Editing an antibody Fv against a streptococcal cytoplasmic protein

Our target is a cytoplasmic protein from Streptococcus, or possibly one domain of it: MIMNKFQAFKETLSAESLKAVYDETRLEVASDEREGTEAFSVALATQMAINLIEKYHDWLNDNSK

We start from this Fv, its heavy chain (HC) and light chain (LC) each numbered sequentially: VH: QVQLKESGPGLVAPSQSLSITCTVSGFSVAINGVNWVRQPPEKGLEWLGMIIVLDLTTYNSALKSRLSITKDNSKSQVFLKMNSLQTDDTARYYCAMPFRRRGLTYWGQGTLVTVSA VL: NIMMTQSPSSLAVSAGEKVTMSCKSSQSFPDSDLFNRLIAWYQQKPGQSPKLLIYWASNRASGVPDRFTGSGSGTDFTLTINSVQTEDLAVYYCHQLYLRQTFGGGTKLEIK

Predicted complex (target, then binder):
């Protein structure tokens, strides 16, 4: 039976692993002039999503059938 | 294979504006940050600024009033504009991009800009 | 802004000797593990663009020989070349990538 790869990946995530991704993302998007703006928040959220997709891509490669 | 190439004017008169284009192939400028770095002859590297996702920019504070970085994702191009050039702005101008937050992994060859009367 | 101070500004050694150069930041970052991920070293040979040598303070970039070792944490970072080769003639720069990024002033390595 082939398990849903996306569900299996999501089960590897933890509060600790998500915070680690967020901490790295905050360093990438850091801005002392725009913190607290909607533009900054959208950029931060967008980069977080990209970084999580990257982790999923890496997980897929490491977990080949 | 990732390639970055700067294209600029070569010679610019003082008080004029500089425009340089970084053309990127093999790597997306839409989601990966693009940095500008310059190096005066026989001197060190100076970071100028960057543009990241959704066109968010950050600039070298000493130069901020004279700098503008923009991009065209569909053409895979990033643009540096610097106003009010002086002779001490003479330098080789590079664009550079990180791979997965690993420092500036990819560099162009740089383009020499000379500011002279 | 975080300033990066490199020392020495230049040195000359014989091939095969061990070289150590220093890079010190003007400020500490509350989480030193995160700050280490913002530290990189570059090699720039005469007439060439800079080349990434070390990322995250201690990780060698692809294709970088084992003789190059990055170390340090907090405010003090070190690049070591265990057995210098003639092709290592270059200026070496440290770099911090947080917000308004800064490079160190460089260390010029010459081979006697």
């Amino acid at each position: 039976m082939i398990m849903n790869k996306f569900q299996a990946f999501k089960e590897t995530l933890s509060a600790e692993s998500l915070k680690a991704v967020y901490d790295e993302t905050r360093l990438e998007v850091a801005s002392d002039e725009r913190e607290g703006t909607e533009a900054f928040s959208v950029a931060l959220a967008t980069q977080m999503a990209i970084n999580l997709i990257e982790k999923y891509h890496d997980w897929l490669n490491d977990n080949s059938k | 294979q990732v390639q970055l190439k700067e294209s600029g004017p070569g010679l610019v008169a003082p008080s004029q504006s500089l425009s340089i284009t970084c053309t990127v192939s093999g790597f997306s400028v839409a989601i990966n940050g693009v940095n500008w770095v310059r190096q005066p002859p026989e001197k060190g590297l100076e970071w100028l600024g960057m543009i990241i996702v959704l066109d968010l920019t950050t600039y070298n504070s000493a130069l901020k009033s004279r700098l503008s970085i923009t991009k065209d994702n569909s053409k895979s191009q990033v643009f540096l504009k610097m106003n009010s050039l002086q002779t001490d702005d003479t330098a080789r101008y590079y664009c550079a991009m990180p791979f997965r937050r690993r420092g500036l992994t990819y560099w162009g060859q740089g383009t020499l800009v000379t500011v002279s009367a | 802004n975080i300033m990066m101070t490199q020392s020495p500004s230049s040195l000359a050694v014989s091939a095969g000797e061990k070289v150590t150069m220093s890079c010190k930041s003007s400020q500490s970052f509350p989480d030193s593990d995160l700050f280490n991920r913002l530290i990189a070293w570059y090699q720039q040979k005469p007439g060439q663009s800079p080349k990434l040598l070390i990322y995250w303070a201690s990780n060698r970039a692809s294709g970088v020989p084992d003789r190059f070792t990055g170390s340090g944490s907090g405010t003090d970072f070190t690049l070591t070349i265990n057995s210098v080769q003639t092709e290592d003639l270059a200026v070496y720069y440290c770099h911090q990538l947080y917000l308004r990024q800064t490079f160190g002033g460089g260390t010029k390595l010459e081979i006697k």

Every structure and every change in binding here is a computer prediction, not a measurement.

We begin with LC L34I, which is computed to be neutral, so the starting design remains our reference. In CDR-L1, leucine and isoleucine both lie against target D23 and L27. A few contacts shift elsewhere, but this patch of helix seems indifferent to where the side chain branches.

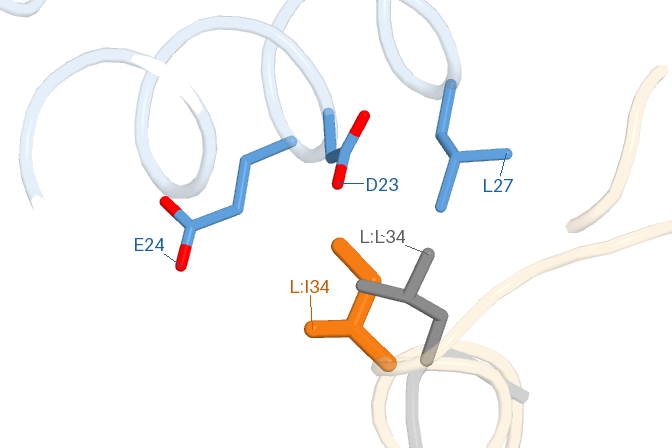
LC L34I beside target D23, E24 and L27, with the old side chain gray, the new one orange and the target residues blue. Each close-up shows one of several predicted models, with close polar atoms joined by dashes; the discussion ignores those that don't recur across predictions.

Next comes HC T58Y, which is computed to be favorable and becomes the reference. The threonine, in CDR-H2, only grazes A30 in a target loop. Tyrosine rests against A30 and hydrogen-bonds to its backbone, although LC L99 loses touch with target S31. A loop can leave backbone groups free for bonding, and tyrosine appears to have the reach to use one.

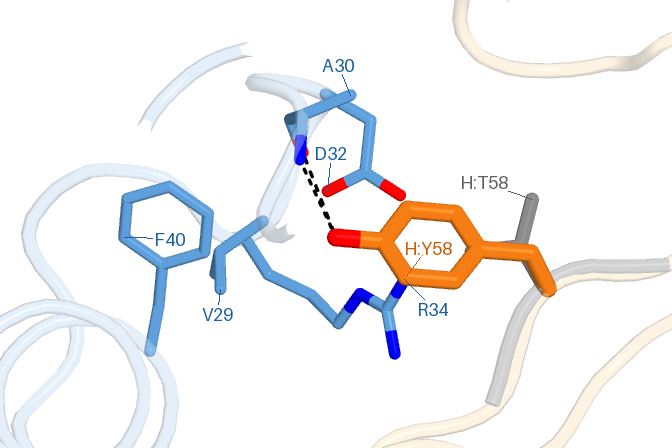
HC T58Y with target V29, A30, D32, R34 and F40.

At the same position, HC Y58I is computed to be unfavorable. Isoleucine touches target A30 and S31, but its side chain cannot make the hydrogen bond. Nonpolar contact alone is apparently a poor substitute, and we keep the tyrosine.

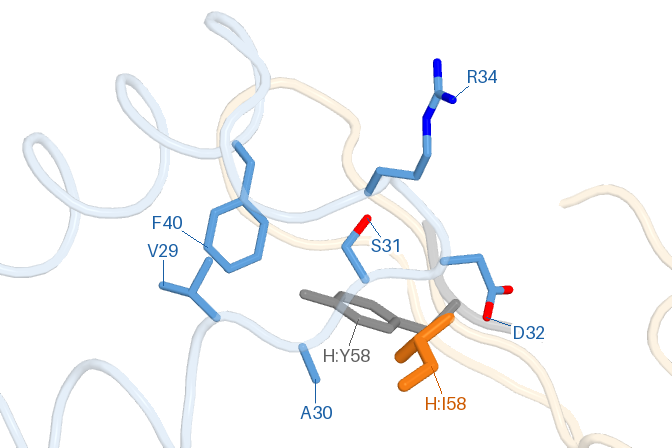
HC Y58I near target A30, S31 and their neighbors.

For HC I52S, the computed effect is strongly unfavorable. This CDR-H2 isoleucine sits against target V29, one hydrophobic side chain on another. A small, polar serine would plausibly give up that packing, but the variant has no reliable predicted placement, so its contacts are unknown.

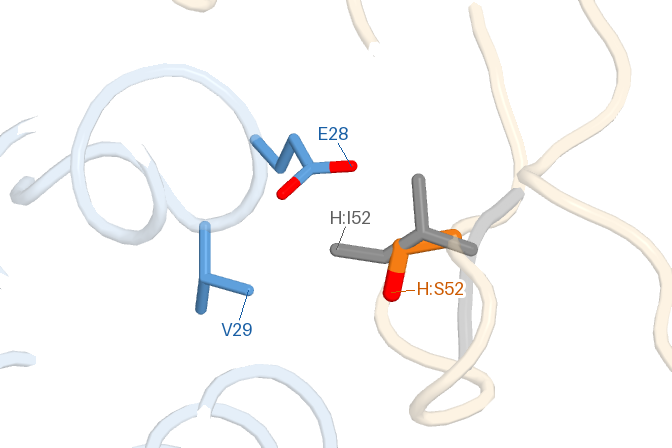
HC I52S overlaid on the reference pose, with target E28 and V29.

Over in CDR-L3, LC L97Y is also computed to be strongly unfavorable. The leucine has no consistent contact with the target, and the tyrosine variant cannot be positioned with confidence, so contacts do not explain the result. Perhaps the larger ring disturbs the antibody's own loop packing.

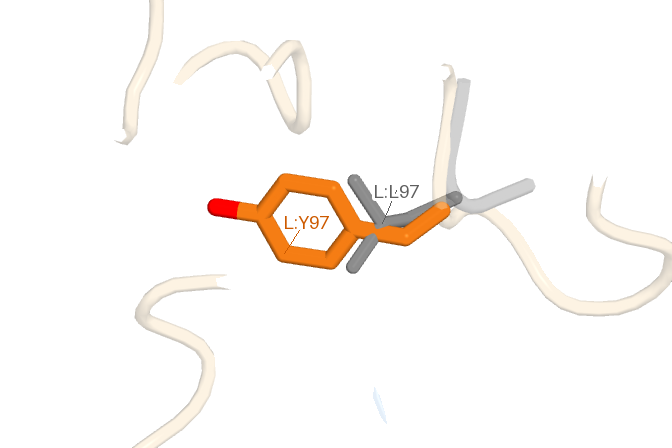
LC L97Y overlaid on the reference pose, with no target residue near enough to draw.

Now we pair HC Y58N with LC L34G, and the combination is computed to be unfavorable. Asparagine trades the packing and hydrogen bond at target A30 for contact with S31, while glycine lets go of target L27. Nearby, HC L56 shifts from target R34 to S31 and E33, HC T57 loses its hydrogen bond to target R34, and HC K64 loses its salt bridge to target E33. We cannot divide the cost between the two edits.

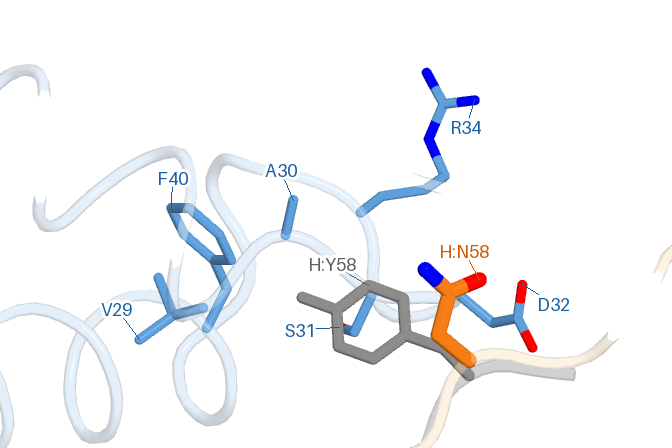
HC Y58N among target A30, S31, D32 and R34.

HC T57Q leaves computed binding about where it was, and the reference stands. Threonine and glutamine make the same backbone hydrogen bond from CDR-H2 to target R34, which may be why this exchange of side chains matters little.

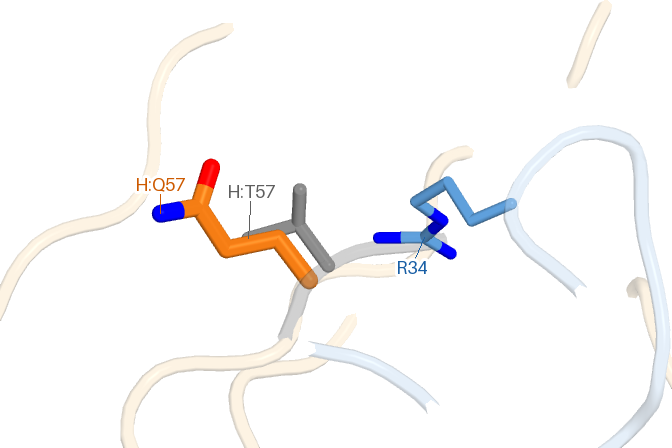
HC T57Q next to target R34.

Back in CDR-L1, LC L34M is computed to be neutral and is not carried forward. The reference leucine touches target L27, and the flexible methionine reaches D23 as well. As with isoleucine, one medium-sized hydrophobic side chain seems about as good as another here.

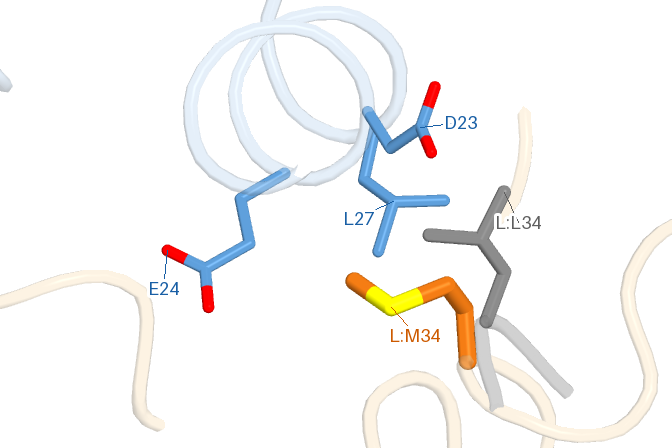
LC L34M with target D23, E24 and L27.

The next step, HC Y58F, is computed to be unfavorable. Phenylalanine is tyrosine without the hydroxyl, so this is a clean comparison. The ring still lies against target A30, but the hydrogen bond to its backbone is gone. Taken with the isoleucine result, that points to the hydroxyl as an important part of tyrosine's predicted advantage.

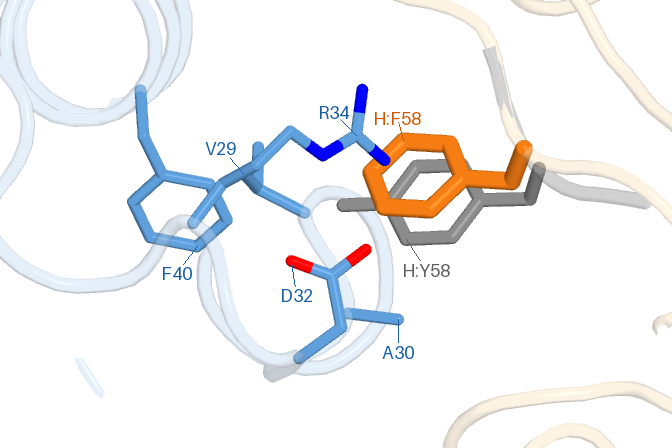
HC Y58F beside target V29, A30, D32, R34 and F40.

With HC V53Y, we get a strongly unfavorable computed change. The compact CDR-H2 valine nestles against A43 and T46 on a target helix. Tyrosine may simply be too big for that space, though the variant's predicted complex is too uncertain to confirm it.

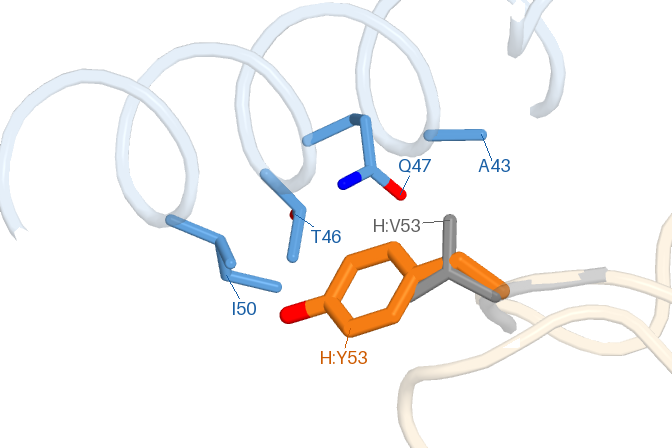
HC V53Y overlaid on the reference pose, with target A43, T46, Q47 and I50.

HC L54R and LC F35Y come together, and the pair is computed to be favorable, so both enter the reference. In CDR-H2, leucine touches only target V42, whereas arginine extends across V42, A43 and T46. No salt bridge appears, which reminds us that arginine's long side chain can also serve for packing. LC position 35, in CDR-L1, makes no lasting target contact before or after. The arginine is thus the likelier contributor, but neither edit is tested alone.

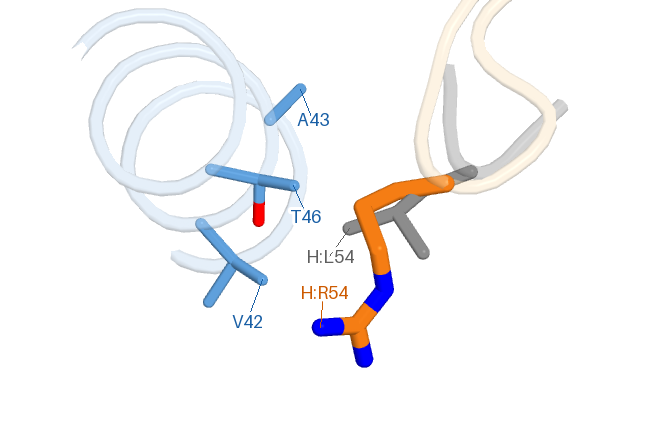
HC L54R along target V42, A43 and T46.

HC T57N is computed to be strongly unfavorable. Its backbone hydrogen bond to target R34 survives, but the neighboring HC Y58 loses its bond to the backbone of target A30. Since glutamine is tolerated here, threonine itself does not seem essential. Asparagine in particular may alter the loop's shape and misalign the tyrosine, though that may not account for so large a drop.

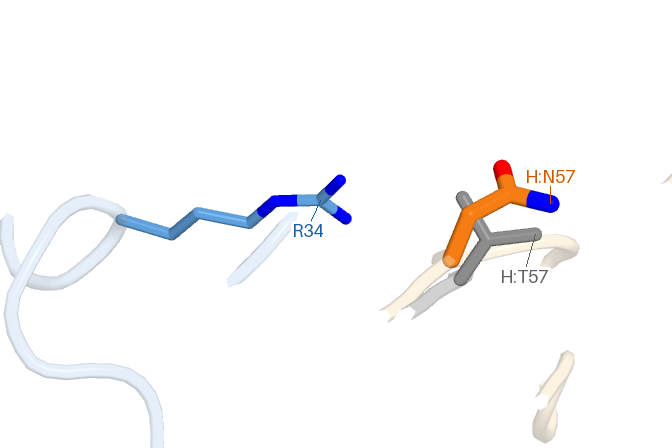
HC T57N with target R34.

We turn to LC L99G, computed to be favorable and adopted into the reference. The CDR-L3 leucine rests on target A30, which glycine scarcely reaches. The gains are next door: LC Y98 now contacts target A30 and hydrogen-bonds to the backbone of S31, and LC R100 forms a salt bridge with target E33. Farther away, HC R100 loses its packing against target E54. Less bulk, or a freer backbone, probably lets the light-chain neighbors settle onto the target loop.

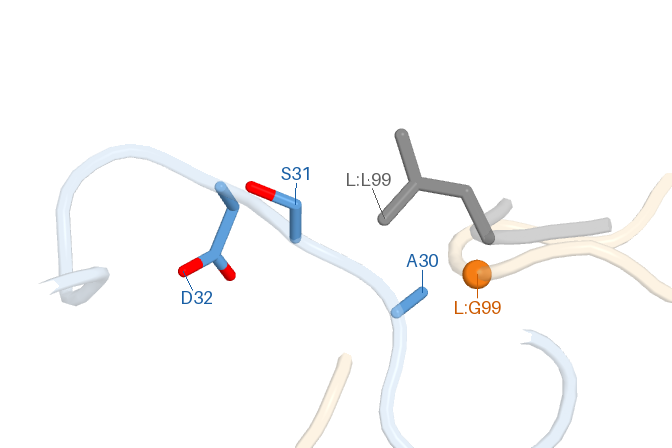
LC L99G facing target A30, S31 and D32.

Combining HC Y58S with LC G99N gives an unfavorable computed result. Serine touches target S31 but gives up both of tyrosine's interactions with A30, while asparagine contacts target A30 and S31. HC L56 and HC T57 leave target R34 for other residues in that loop, resembling the shift in the step with HC Y58N. Losing tyrosine is a plausible cause, but the glycine goes at the same time.

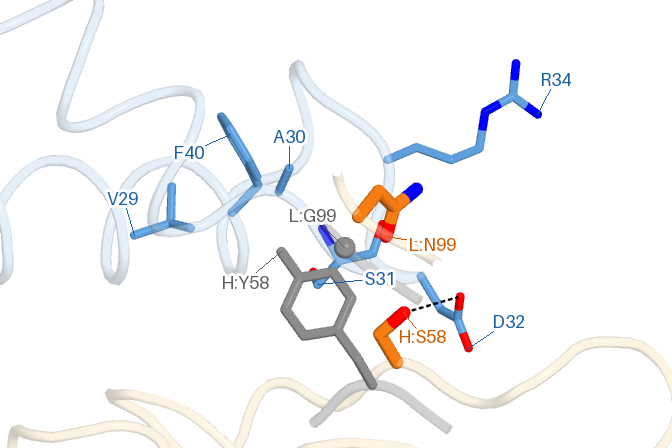
HC Y58S and LC G99N around target A30, S31, D32 and R34.

LC P30L is computed to make no real difference, so the proline stays. Neither residue keeps up a target contact from this CDR-L1 position. HC R100 gains packing and a salt bridge with target E54, which shows that added contacts need not improve predicted binding.

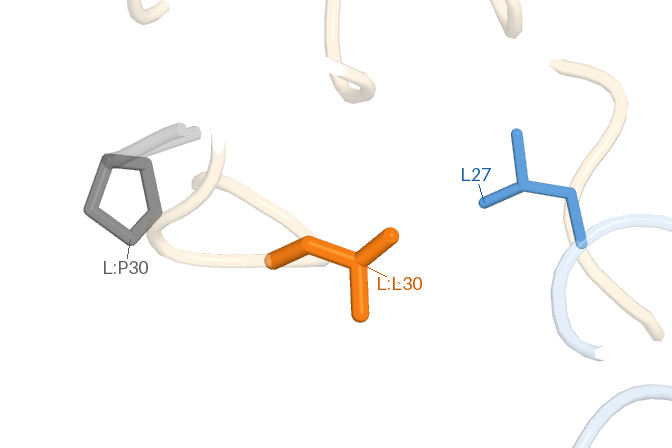
LC P30L near target L27, with the earlier binder overlaid on the new pose.

Together, HC I52M and HC R100N are computed to be unfavorable. Methionine only brushes target E28, V29 and Q47, where isoleucine fits against V29. In CDR-H3, asparagine replaces a salt bridge to target D58 with a hydrogen bond to E54. HC R101 also loses its salt bridge to target E28, and HC V53 and HC L56 each lose some packing. Poorer fit and lost charge pairing could both contribute.

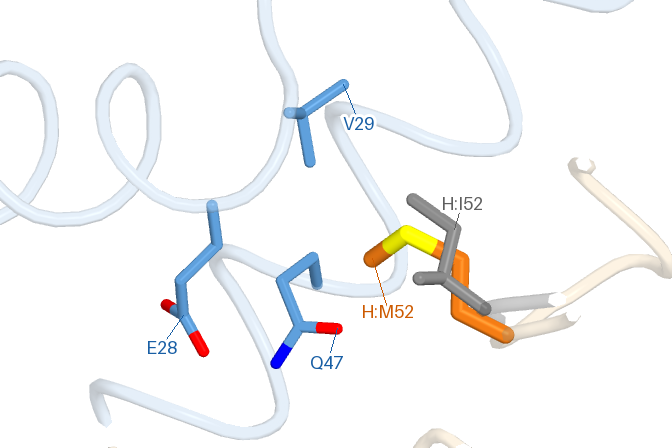
HC I52M with target E28, V29 and Q47.

HC R100V with HC R101Y is likewise computed to be unfavorable. Valine gives up the salt bridge to target D58 and hardly reaches E54. Tyrosine lies against target E28 and Q47 and hydrogen-bonds to Q47, but forfeits arginine's salt bridges to target E24, E28 and E54 and its hydrogen bond to N51. This acidic surface seems to prefer positive partners, although we cannot weigh the two arginines separately.

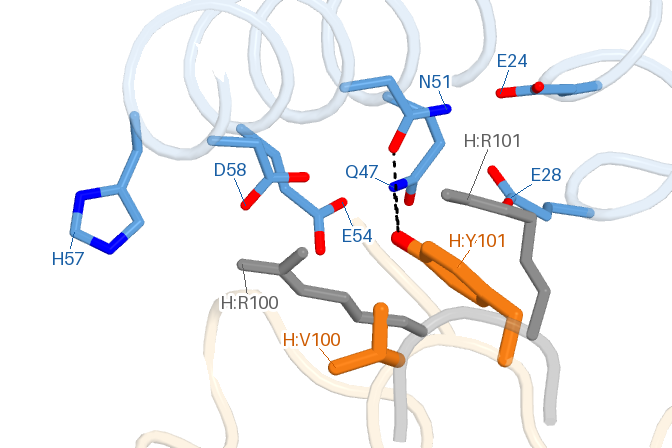
HC R100V and HC R101Y amid target E24, E28, Q47, N51, E54 and D58.

Our best design therefore carries HC T58Y, HC L54R, LC F35Y and LC L99G. It is computed to be far more favorable than the start, with a confidently predicted interface.

Here is its sequence: VH: QVQLKESGPGLVAPSQSLSITCTVSGFSVAINGVNWVRQPPEKGLEWLGMIIVRDLTYYNSALKSRLSITKDNSKSQVFLKMNSLQTDDTARYYCAMPFRRRGLTYWGQGTLVTVSA VL: NIMMTQSPSSLAVSAGEKVTMSCKSSQSFPDSDLYNRLIAWYQQKPGQSPKLLIYWASNRASGVPDRFTGSGSGTDFTLTINSVQTEDLAVYYCHQLYGRQTFGGGTKLEIK

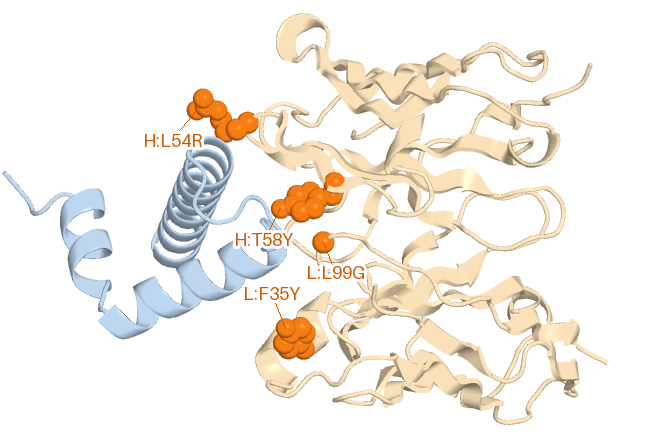
The final complex, with the target pale blue, the binder pale orange and the side chains that differ from the start as orange spheres.

So what does this target want? Along its loop from V29 to R34, the predictions favor isoleucine at HC 52 against target V29 and tyrosine at HC 58, bonded to the backbone of target A30. They also favor glycine at LC 99, apparently so that LC Y98 and LC R100 can engage the same loop. On the target's helices, they favor a compact valine at HC 53, probably a long arginine at HC 54, and arginines at HC 100 and 101 facing the acidic residues. By target L27, leucine, isoleucine and methionine serve about equally at LC 34.

The predictions argue against replacing HC Y58, even with phenylalanine, and against stripping the positive charge from CDR-H3. They argue most strongly against serine at HC 52, asparagine at HC 57, and a bulky tyrosine at HC 53 or LC 97.